Engineer: The target is an integrase zinc-binding domain-containing protein from Phytophthora cactorum, possibly a single domain of it.

Target sequence: MAYRNDESLASLVRFLTAGKEAKSEWLSPRQRSRLHRYEWQDGLLYYRVEPHEPLRVVVPNDEDLKFDILQEAHDAPSSGHLGREKTFLSVSQAFWWTHMYKWVTLYVKTCETCQR

Starting minibinder: QPPFSFFQMRAILRILRRRSARASGGEDAAEESAEEIRVIQRMIAAIEARGADSPEARELLRELREFLALRQ

Backbone model:
Amino acid sequence: MAYRNDESLASLVRFLTAGKEAKSEWLSPRQRSRLHRYEWQDGLLYYRVEPHEPLRVVVPNDEDLKFDILQEAHDAPSSGHLGREKTFLSVSQAFWWTHMYKWVTLYVKTCETCQR
Amino acid sequence: QPPFSFFQMRAILRILRRRSARASGGEDAAEESAEEIRVIQRMIAAIEARGADSPEARELLRELREFLALRQ
């Protein structure tokens, strides 16, 4: 279950799984400065914004998967079609991927029900 | 490892299902299958520990157990 479709995530996973053979040159300076936020367990990558907060699941680079997650968060049965900010809070508390706010913005903007 | 929310568990299951559908064969398939089994077992244990007393929890357990059976 490697994150191989995303070159940046693949480098992180390679580093995290290499143990003593890990080389800092596999990572950019930005990746190295944020490395402490990532954890690898059982084929899944996790992200932590703060040391005391729950881990977020790093989502593989799969557009259909990201939209399915957004659909579940935005179309929740109890609240239905939350605004952009509430949808972002819901997804971001549980998941992490690059440009997540942009993805949420696009999803909410294209939802015809929410335009009513 | 902190307990997964039901939202996270449903998405993790989607991740695993999509990877199974796209996976090529090879030596890494056995290791990936073992990793998937461990994740599924942790999710099942977490639901059982809090009690499977809602329709959502029971449906998620059913899906997780079905997926686990396919991997074994």

Analyst: All the structures and binding effects here are computed predictions, not measurements.

Engineer: In the binder's first helix, Ile12 rests against target Leu44 and Val57. Is threonine in place of Ile12 likely to make the binder stickier?

Analyst: No, likely far less sticky. The variant has no reliably predicted bound arrangement. Threonine is smaller and more polar, so it probably covers this hydrophobic patch poorly. The starting sequence remains the working design.

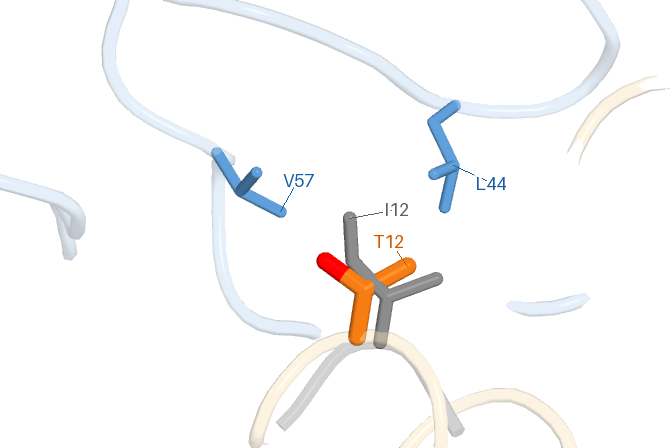
Threonine (orange) in place of binder Ile12 (gray), with target Leu44 and Val57 (blue). The close-ups each come from a single predicted structure, whose polar contacts are dashed; some don't hold up in repeat predictions, and the text doesn't count them.

Engineer: In the same helix, Phe7 touches target Ile69, Glu72, Ala73, Ala94 and Phe95. Would you expect leucine in place of Phe7 to help the binder engage?

Analyst: Yes, it should help, and this becomes the working design. Leucine keeps target Glu72, Ala73 and Phe95. Binder Gln8 now reaches that Phe95 too, although binder Arg10 loses its salt bridge to target Glu72. A smaller hydrophobic side chain may let the helix settle more comfortably.

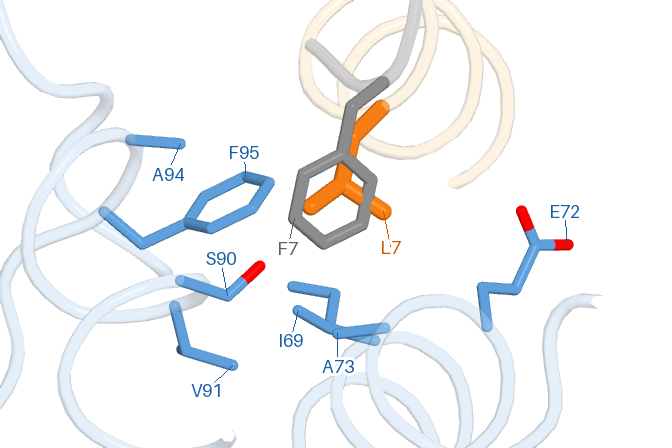
Leucine in place of binder Phe7, with target Ile69, Glu72, Ala73, Ala94 and Phe95.

Engineer: Binder Leu7 now meets target Glu72, Ala73 and Phe95. Does glycine in place of Leu7 weaken or strengthen binding?

Analyst: It weakens predicted binding sharply, so leucine stays. Glycine only grazes target Glu72, and binder Gln8 loses its hydrogen bond to target Ala94. Removing the side chain probably leaves a gap and loosens the helix.

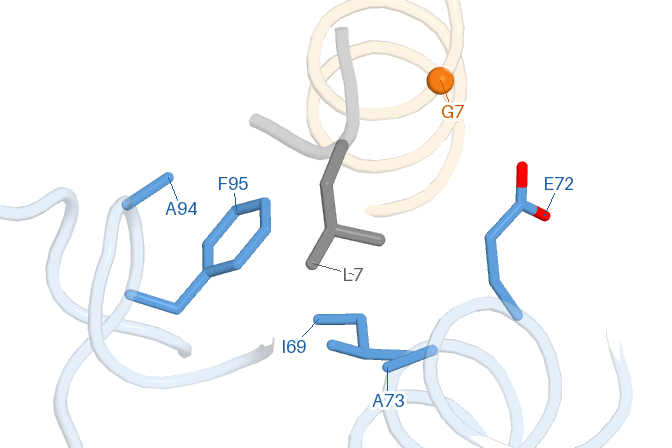
Glycine in place of binder Leu7, with target Glu72, Ala73 and Phe95.

Engineer: Gln8, in the first helix, hydrogen-bonds to the target backbone at Leu55 and Ala94 and lies against target Val57, Ala94 and Phe95. Should I expect methionine in place of Gln8 to boost binding?

Analyst: No, expect a steep decline. Methionine touches target Tyr46, Val57 and Ala94 but makes neither hydrogen bond. Nonpolar contact apparently cannot replace what the glutamine amide supplies.

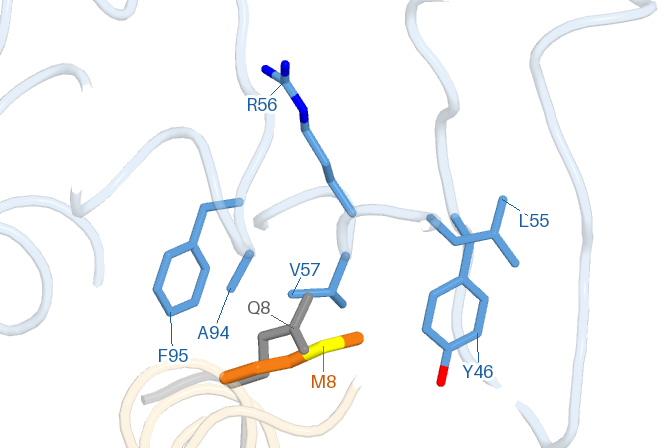
Methionine in place of binder Gln8, with target Tyr46, Leu55, Val57 and Ala94.

Engineer: Asp28, in the binder's second helix, has no lasting contact with the target. Is glutamate in place of Asp28 likely to make the binder stickier?

Analyst: No, likely about unchanged. Glutamate keeps the charge and also stays clear of the target, which probably explains it. The working design keeps aspartate.

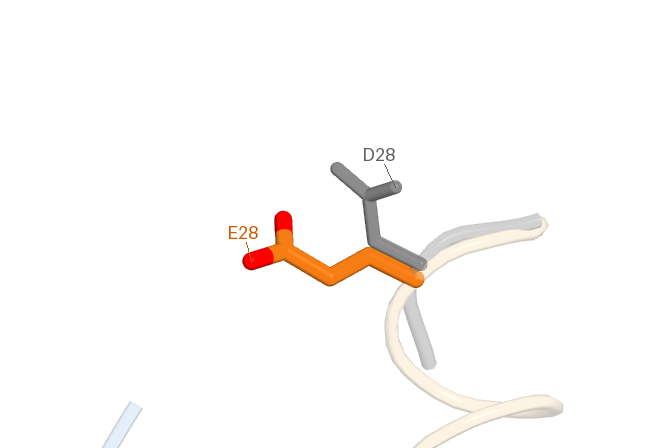
Glutamate in place of binder Asp28, with no target residue near enough to draw.

Engineer: Leu16, in the first helix, also lacks a consistent target partner. Would you expect tyrosine in place of Leu16 to help engagement?

Analyst: No, predicted engagement seems unaffected, so leucine stays. Tyrosine hydrogen-bonds to the backbone of target Asp42 and touches target Leu44, but binder Arg38 and Val39 lose their packing against those same residues. The gains and losses may cancel.

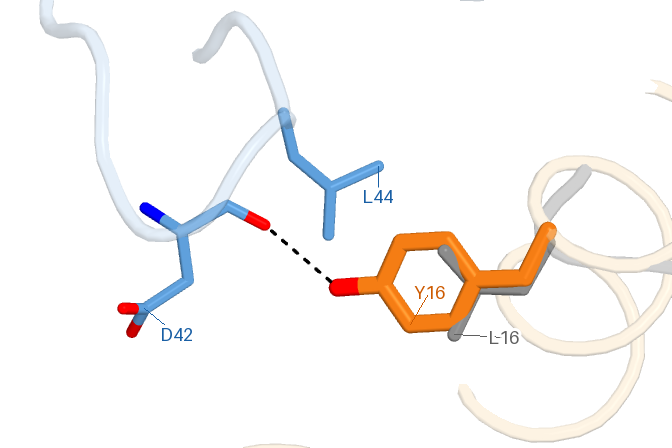
Tyrosine in place of binder Leu16, with target Asp42 and Leu44.

Engineer: Binder Gln8 bonds to the backbone of target Leu55 and Ala94. Does arginine in place of Gln8 weaken or strengthen binding?

Analyst: It is predicted to weaken it greatly. Arginine lies against target Tyr46 and Val57 without either bond. It can donate hydrogen bonds, but is probably too long to place them here.

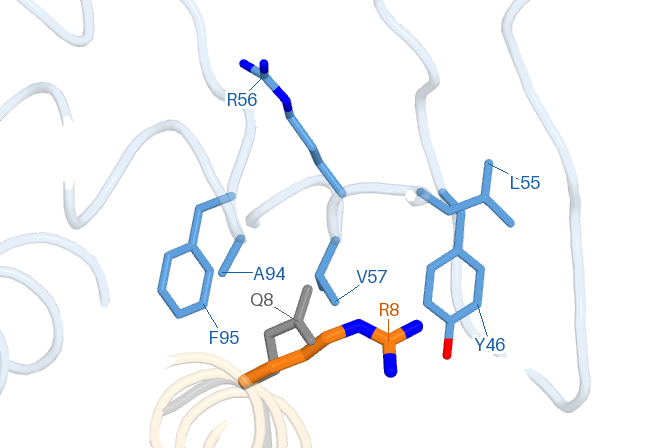
Arginine in place of binder Gln8, with target Tyr46, Leu55, Val57 and Ala94.

Engineer: That glutamine also touches hydrophobic target residues, including Val57 and Phe95. Should I expect phenylalanine in place of Gln8 to boost binding?

Analyst: No, expect a large decline. No dependable bound structure emerges, so there are no contacts to interpret. A rigid ring cannot make the amide's bonds and may crowd the site.

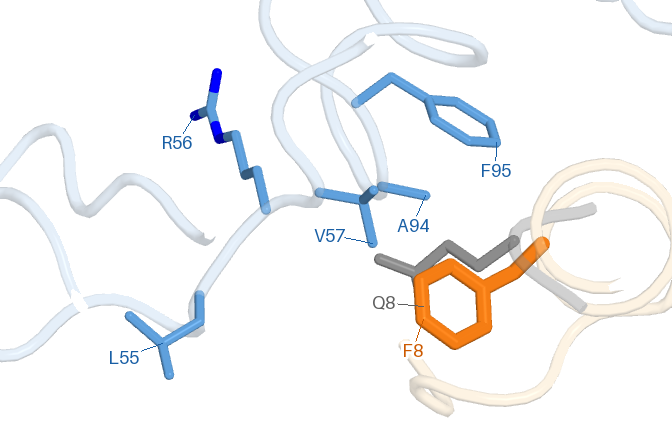
Phenylalanine in place of binder Gln8, with target Leu55, Val57, Ala94 and Phe95.

Engineer: In the second helix, binder Arg42 forms a salt bridge with target Asp42. Is proline in place of Arg42 likely to make the binder stickier?

Analyst: Yes, likely stickier, and proline joins Leu7 in the working design. It has no persistent target contact itself, but binder Gln1 gains a hydrogen bond to the backbone of target Leu55, and binder Leu16 meets target Leu44. Proline may reshape the second helix and alter how the binder sits, though the contacts don't establish why.

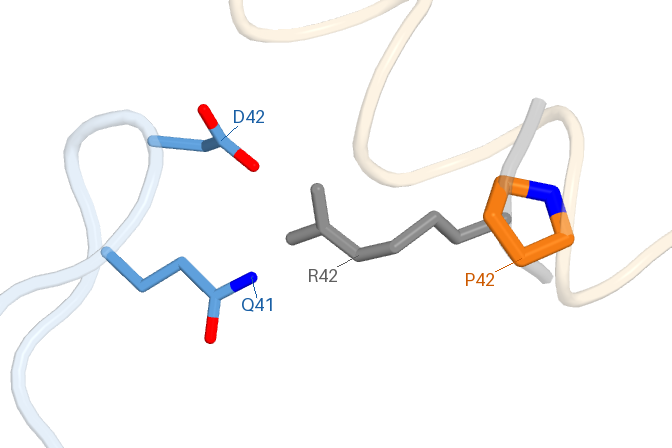
Proline in place of binder Arg42, with target Gln41 and Asp42.

Engineer: Binder Gln8 still bridges target Leu55 and Ala94. Would you expect aspartate in place of Gln8 to help engagement?

Analyst: No, it should hinder it severely. Aspartate touches target Ala94 and Phe95 but loses both bonds, and binder Leu7 loses target Ala73 and Phe95. Polarity alone seems insufficient, since a short carboxylate cannot donate hydrogen bonds to backbone carbonyls.

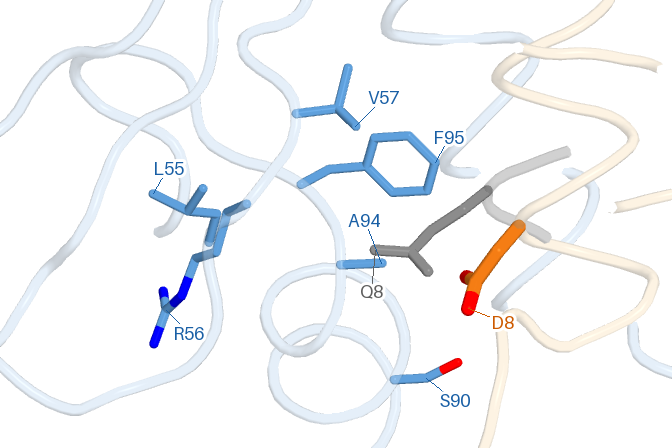
Aspartate in place of binder Gln8, with target Leu55, Ala94 and Phe95.

Engineer: Farther along the first helix, Arg18 forms salt bridges with target Asp62 and Asp68 and leans on target Leu65. Does glutamine in place of Arg18 weaken or strengthen binding?

Analyst: It weakens modelled binding a great deal. Glutamine makes only a hydrogen bond to target Asp62, and binder Arg14 loses its salt bridge to target Glu72. This acidic stretch probably favors a long, positive side chain.

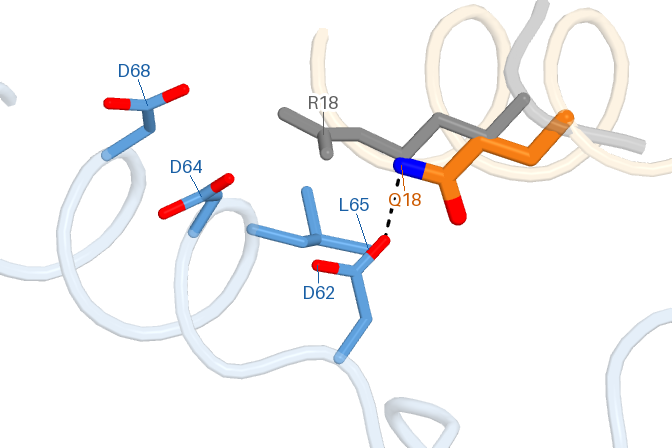
Glutamine in place of binder Arg18, with target Asp62, Asp64, Leu65 and Asp68.

Engineer: Its neighbor Arg19 lies against target Met1 and Ala2. Should I expect asparagine in place of Arg19 to boost binding?

Analyst: No, expect a decline. Asparagine keeps target Met1 and hydrogen-bonds to the backbone of target Ala2, but binder Arg18 loses its salt bridge to target Asp68. That loss may outweigh the new bond.

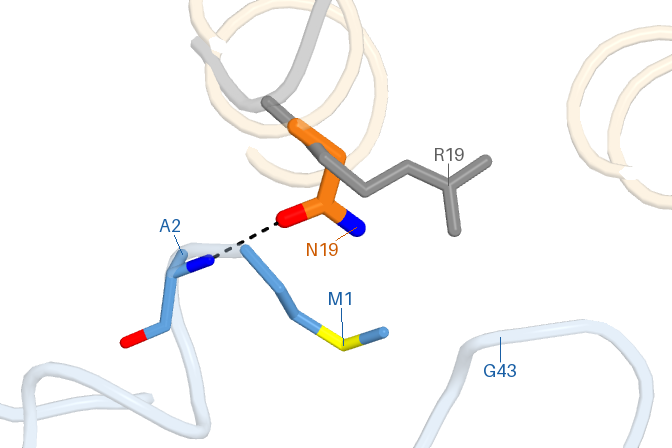
Asparagine in place of binder Arg19, with target Met1, Ala2 and Gly43.

Engineer: Binder Ile12 still covers target Leu44 and Val57. Is arginine in place of Ile12 likely to make the binder stickier?

Analyst: No, likely much less sticky. Arginine reaches the same pair, but the binder shifts, and its opening loop loses target Pro54, Leu55 and Tyr46. As with threonine, the patch seems to prefer a fully nonpolar partner.

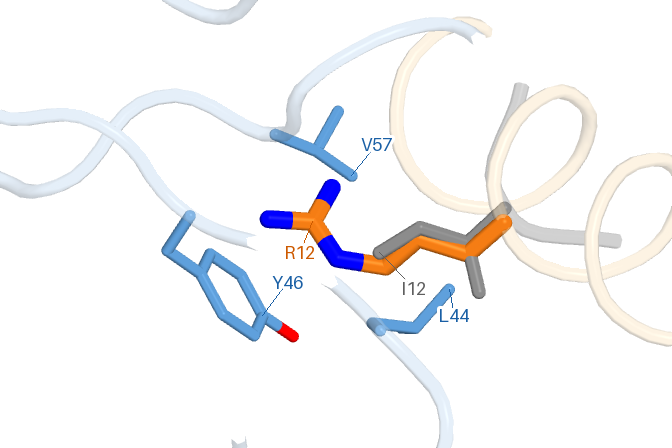
Arginine in place of binder Ile12, with target Leu44, Tyr46 and Val57.

Engineer: Would you expect serine in place of Gln8, the binder's link to the backbone of target Leu55 and Ala94, to help engagement?

Analyst: No, it should hinder it greatly. Serine only brushes target Ala94 and Phe95, and the same loop contacts disappear. Its hydroxyl can form hydrogen bonds, but the side chain is probably too short to span the site.

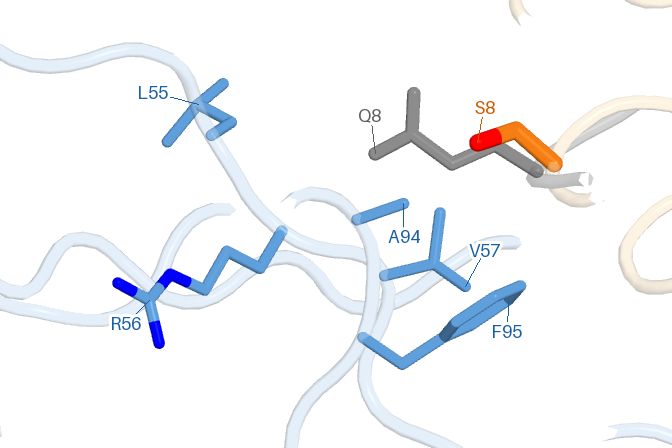
Serine in place of binder Gln8, with target Leu55, Ala94 and Phe95.

Engineer: In that opening loop, binder Phe4 sits against target Tyr46. Does isoleucine in place of Phe4 weaken or strengthen binding?

Analyst: It weakens computed binding substantially. Isoleucine finds no stable target partner, and binder Gln1, Leu16 and Arg19 also lose contacts. The aromatic ring's reach and flat face may help hold the loop against the target.

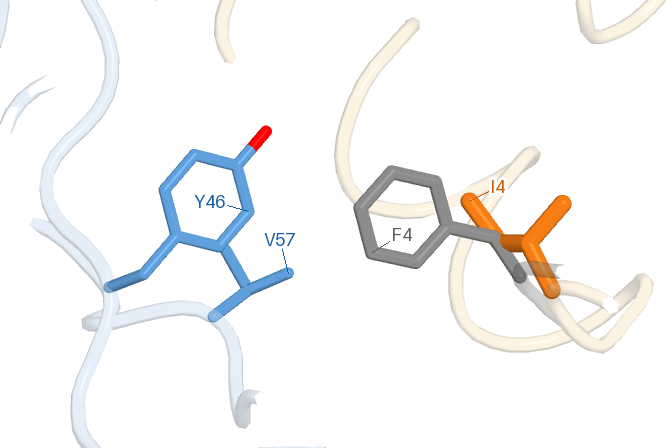
Isoleucine in place of binder Phe4, with target Tyr46 and Val57.

Engineer: Besides its backbone bonds, binder Gln8 nestles against target Val57, Ala94 and Phe95. Should I expect leucine in place of Gln8 to boost binding?

Analyst: No, expect a major decline. Leucine keeps only target Phe95, and the binder's opening loop again loses contacts. This too suggests that the site needs both glutamine's length and its amide.

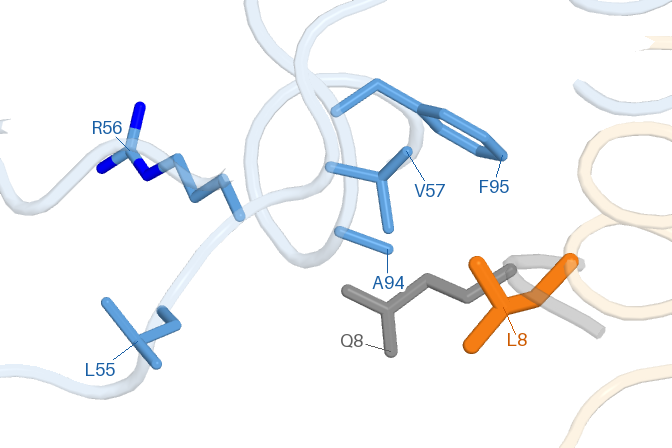
Leucine in place of binder Gln8, with target Leu55, Val57, Ala94 and Phe95.

Engineer: In the first helix, binder Arg22 sits near another positive charge, target Arg4. Is alanine in place of Arg22 likely to make the binder stickier?

Analyst: No, likely about the same, so arginine stays. Alanine removes the pairing of like charges and hardly reaches target Arg4. Any repulsion may be mild because water screens it.

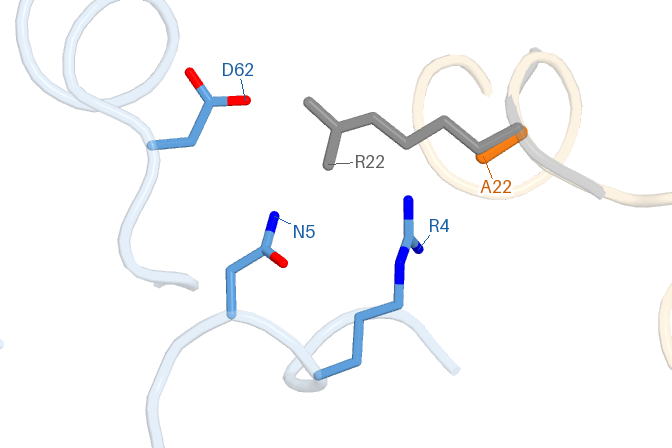
Alanine in place of binder Arg22, with target Arg4, Asn5 and Asp62.

Engineer: Midway along that helix, Ile15 fits against target Leu44, Pro60 and Leu65. Would you expect tyrosine in place of Ile15 to help engagement?

Analyst: No, it should hinder it. Tyrosine touches target Met1, Asp62, Asp64 and Leu65 and hydrogen-bonds to that Asp62, but the binder shifts and loses contacts in its opening loop. The ring is probably too large for the spot that isoleucine fills.

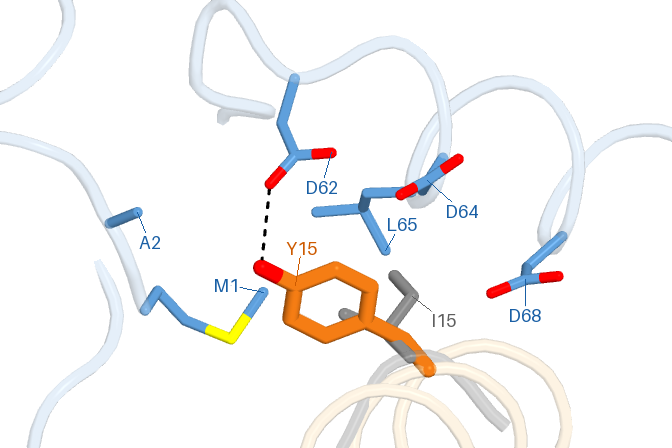
Tyrosine in place of binder Ile15, with the old binder overlaid on the new pose and target Met1, Asp62, Asp64 and Leu65 drawn.

Engineer: Glu56, in the binder's third helix, makes no sustained target contact. Does proline in place of Glu56 weaken or strengthen binding?

Analyst: Neither; predicted binding is about steady, and glutamate stays. Proline has no regular target partner either, which may be why it is tolerated. Binder Arg14 loses its salt bridge to target Asp68 at no evident cost.

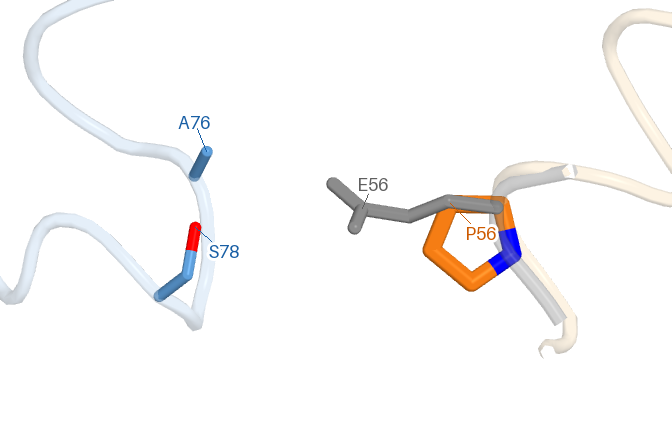
Proline in place of binder Glu56, with target Ala76 and Ser78.

Engineer: Which design comes out best overall?

Analyst: The one with leucine in place of Phe7 and proline in place of Arg42. It is predicted to bind far better than the starting design, and its interface is modelled with confidence.

Final sequence: QPPFSFLQMRAILRILRRRSARASGGEDAAEESAEEIRVIQPMIAAIEARGADSPEARELLRELREFLALRQ

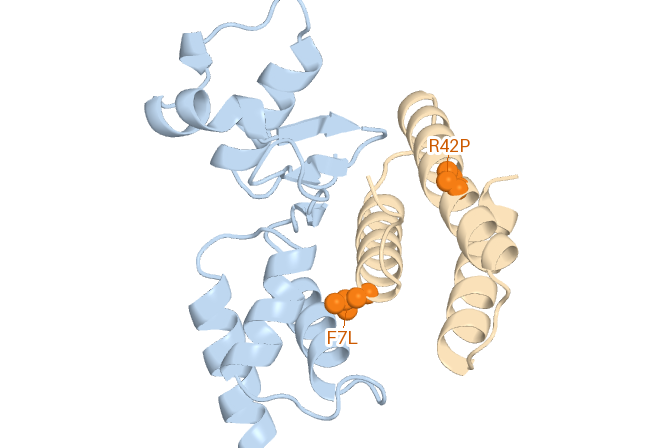
The whole final complex, with the target pale blue, the binder pale orange and the substituted Leu7 and Pro42 side chains as orange spheres.

Engineer: What does this target want from a binder?

Analyst: The predictions favor an interface carried by the binder's first helix. They favor glutamine at position 8, bonding to the backbone of target Leu55 and Ala94, far above every alternative tried. Around it they favor moderately sized hydrophobic side chains: binder Leu7 against target Ala73 and Phe95, binder Ile12 against target Leu44 and Val57, and binder Ile15 against target Leu44, Pro60 and Leu65. In the opening loop, they favor aromatic Phe4 against target Tyr46.

They also favor positive charge facing target Asp62, Asp68 and Glu72, supplied by binder Arg18 and Arg14, although only Arg18 is directly tested. Binder Arg19 fares better than asparagine, and proline at binder position 42 appears to help indirectly.

The predictions argue against glycine at binder position 7, polar residues at 12, a bulky ring at 15, and giving up the ring at 4, the glutamine at 8 or the charge at 18. The substitutions tried at 16, 22, 28 and 56 matter little, and an added hydrogen bond is no assurance of better predicted binding when other contacts are lost.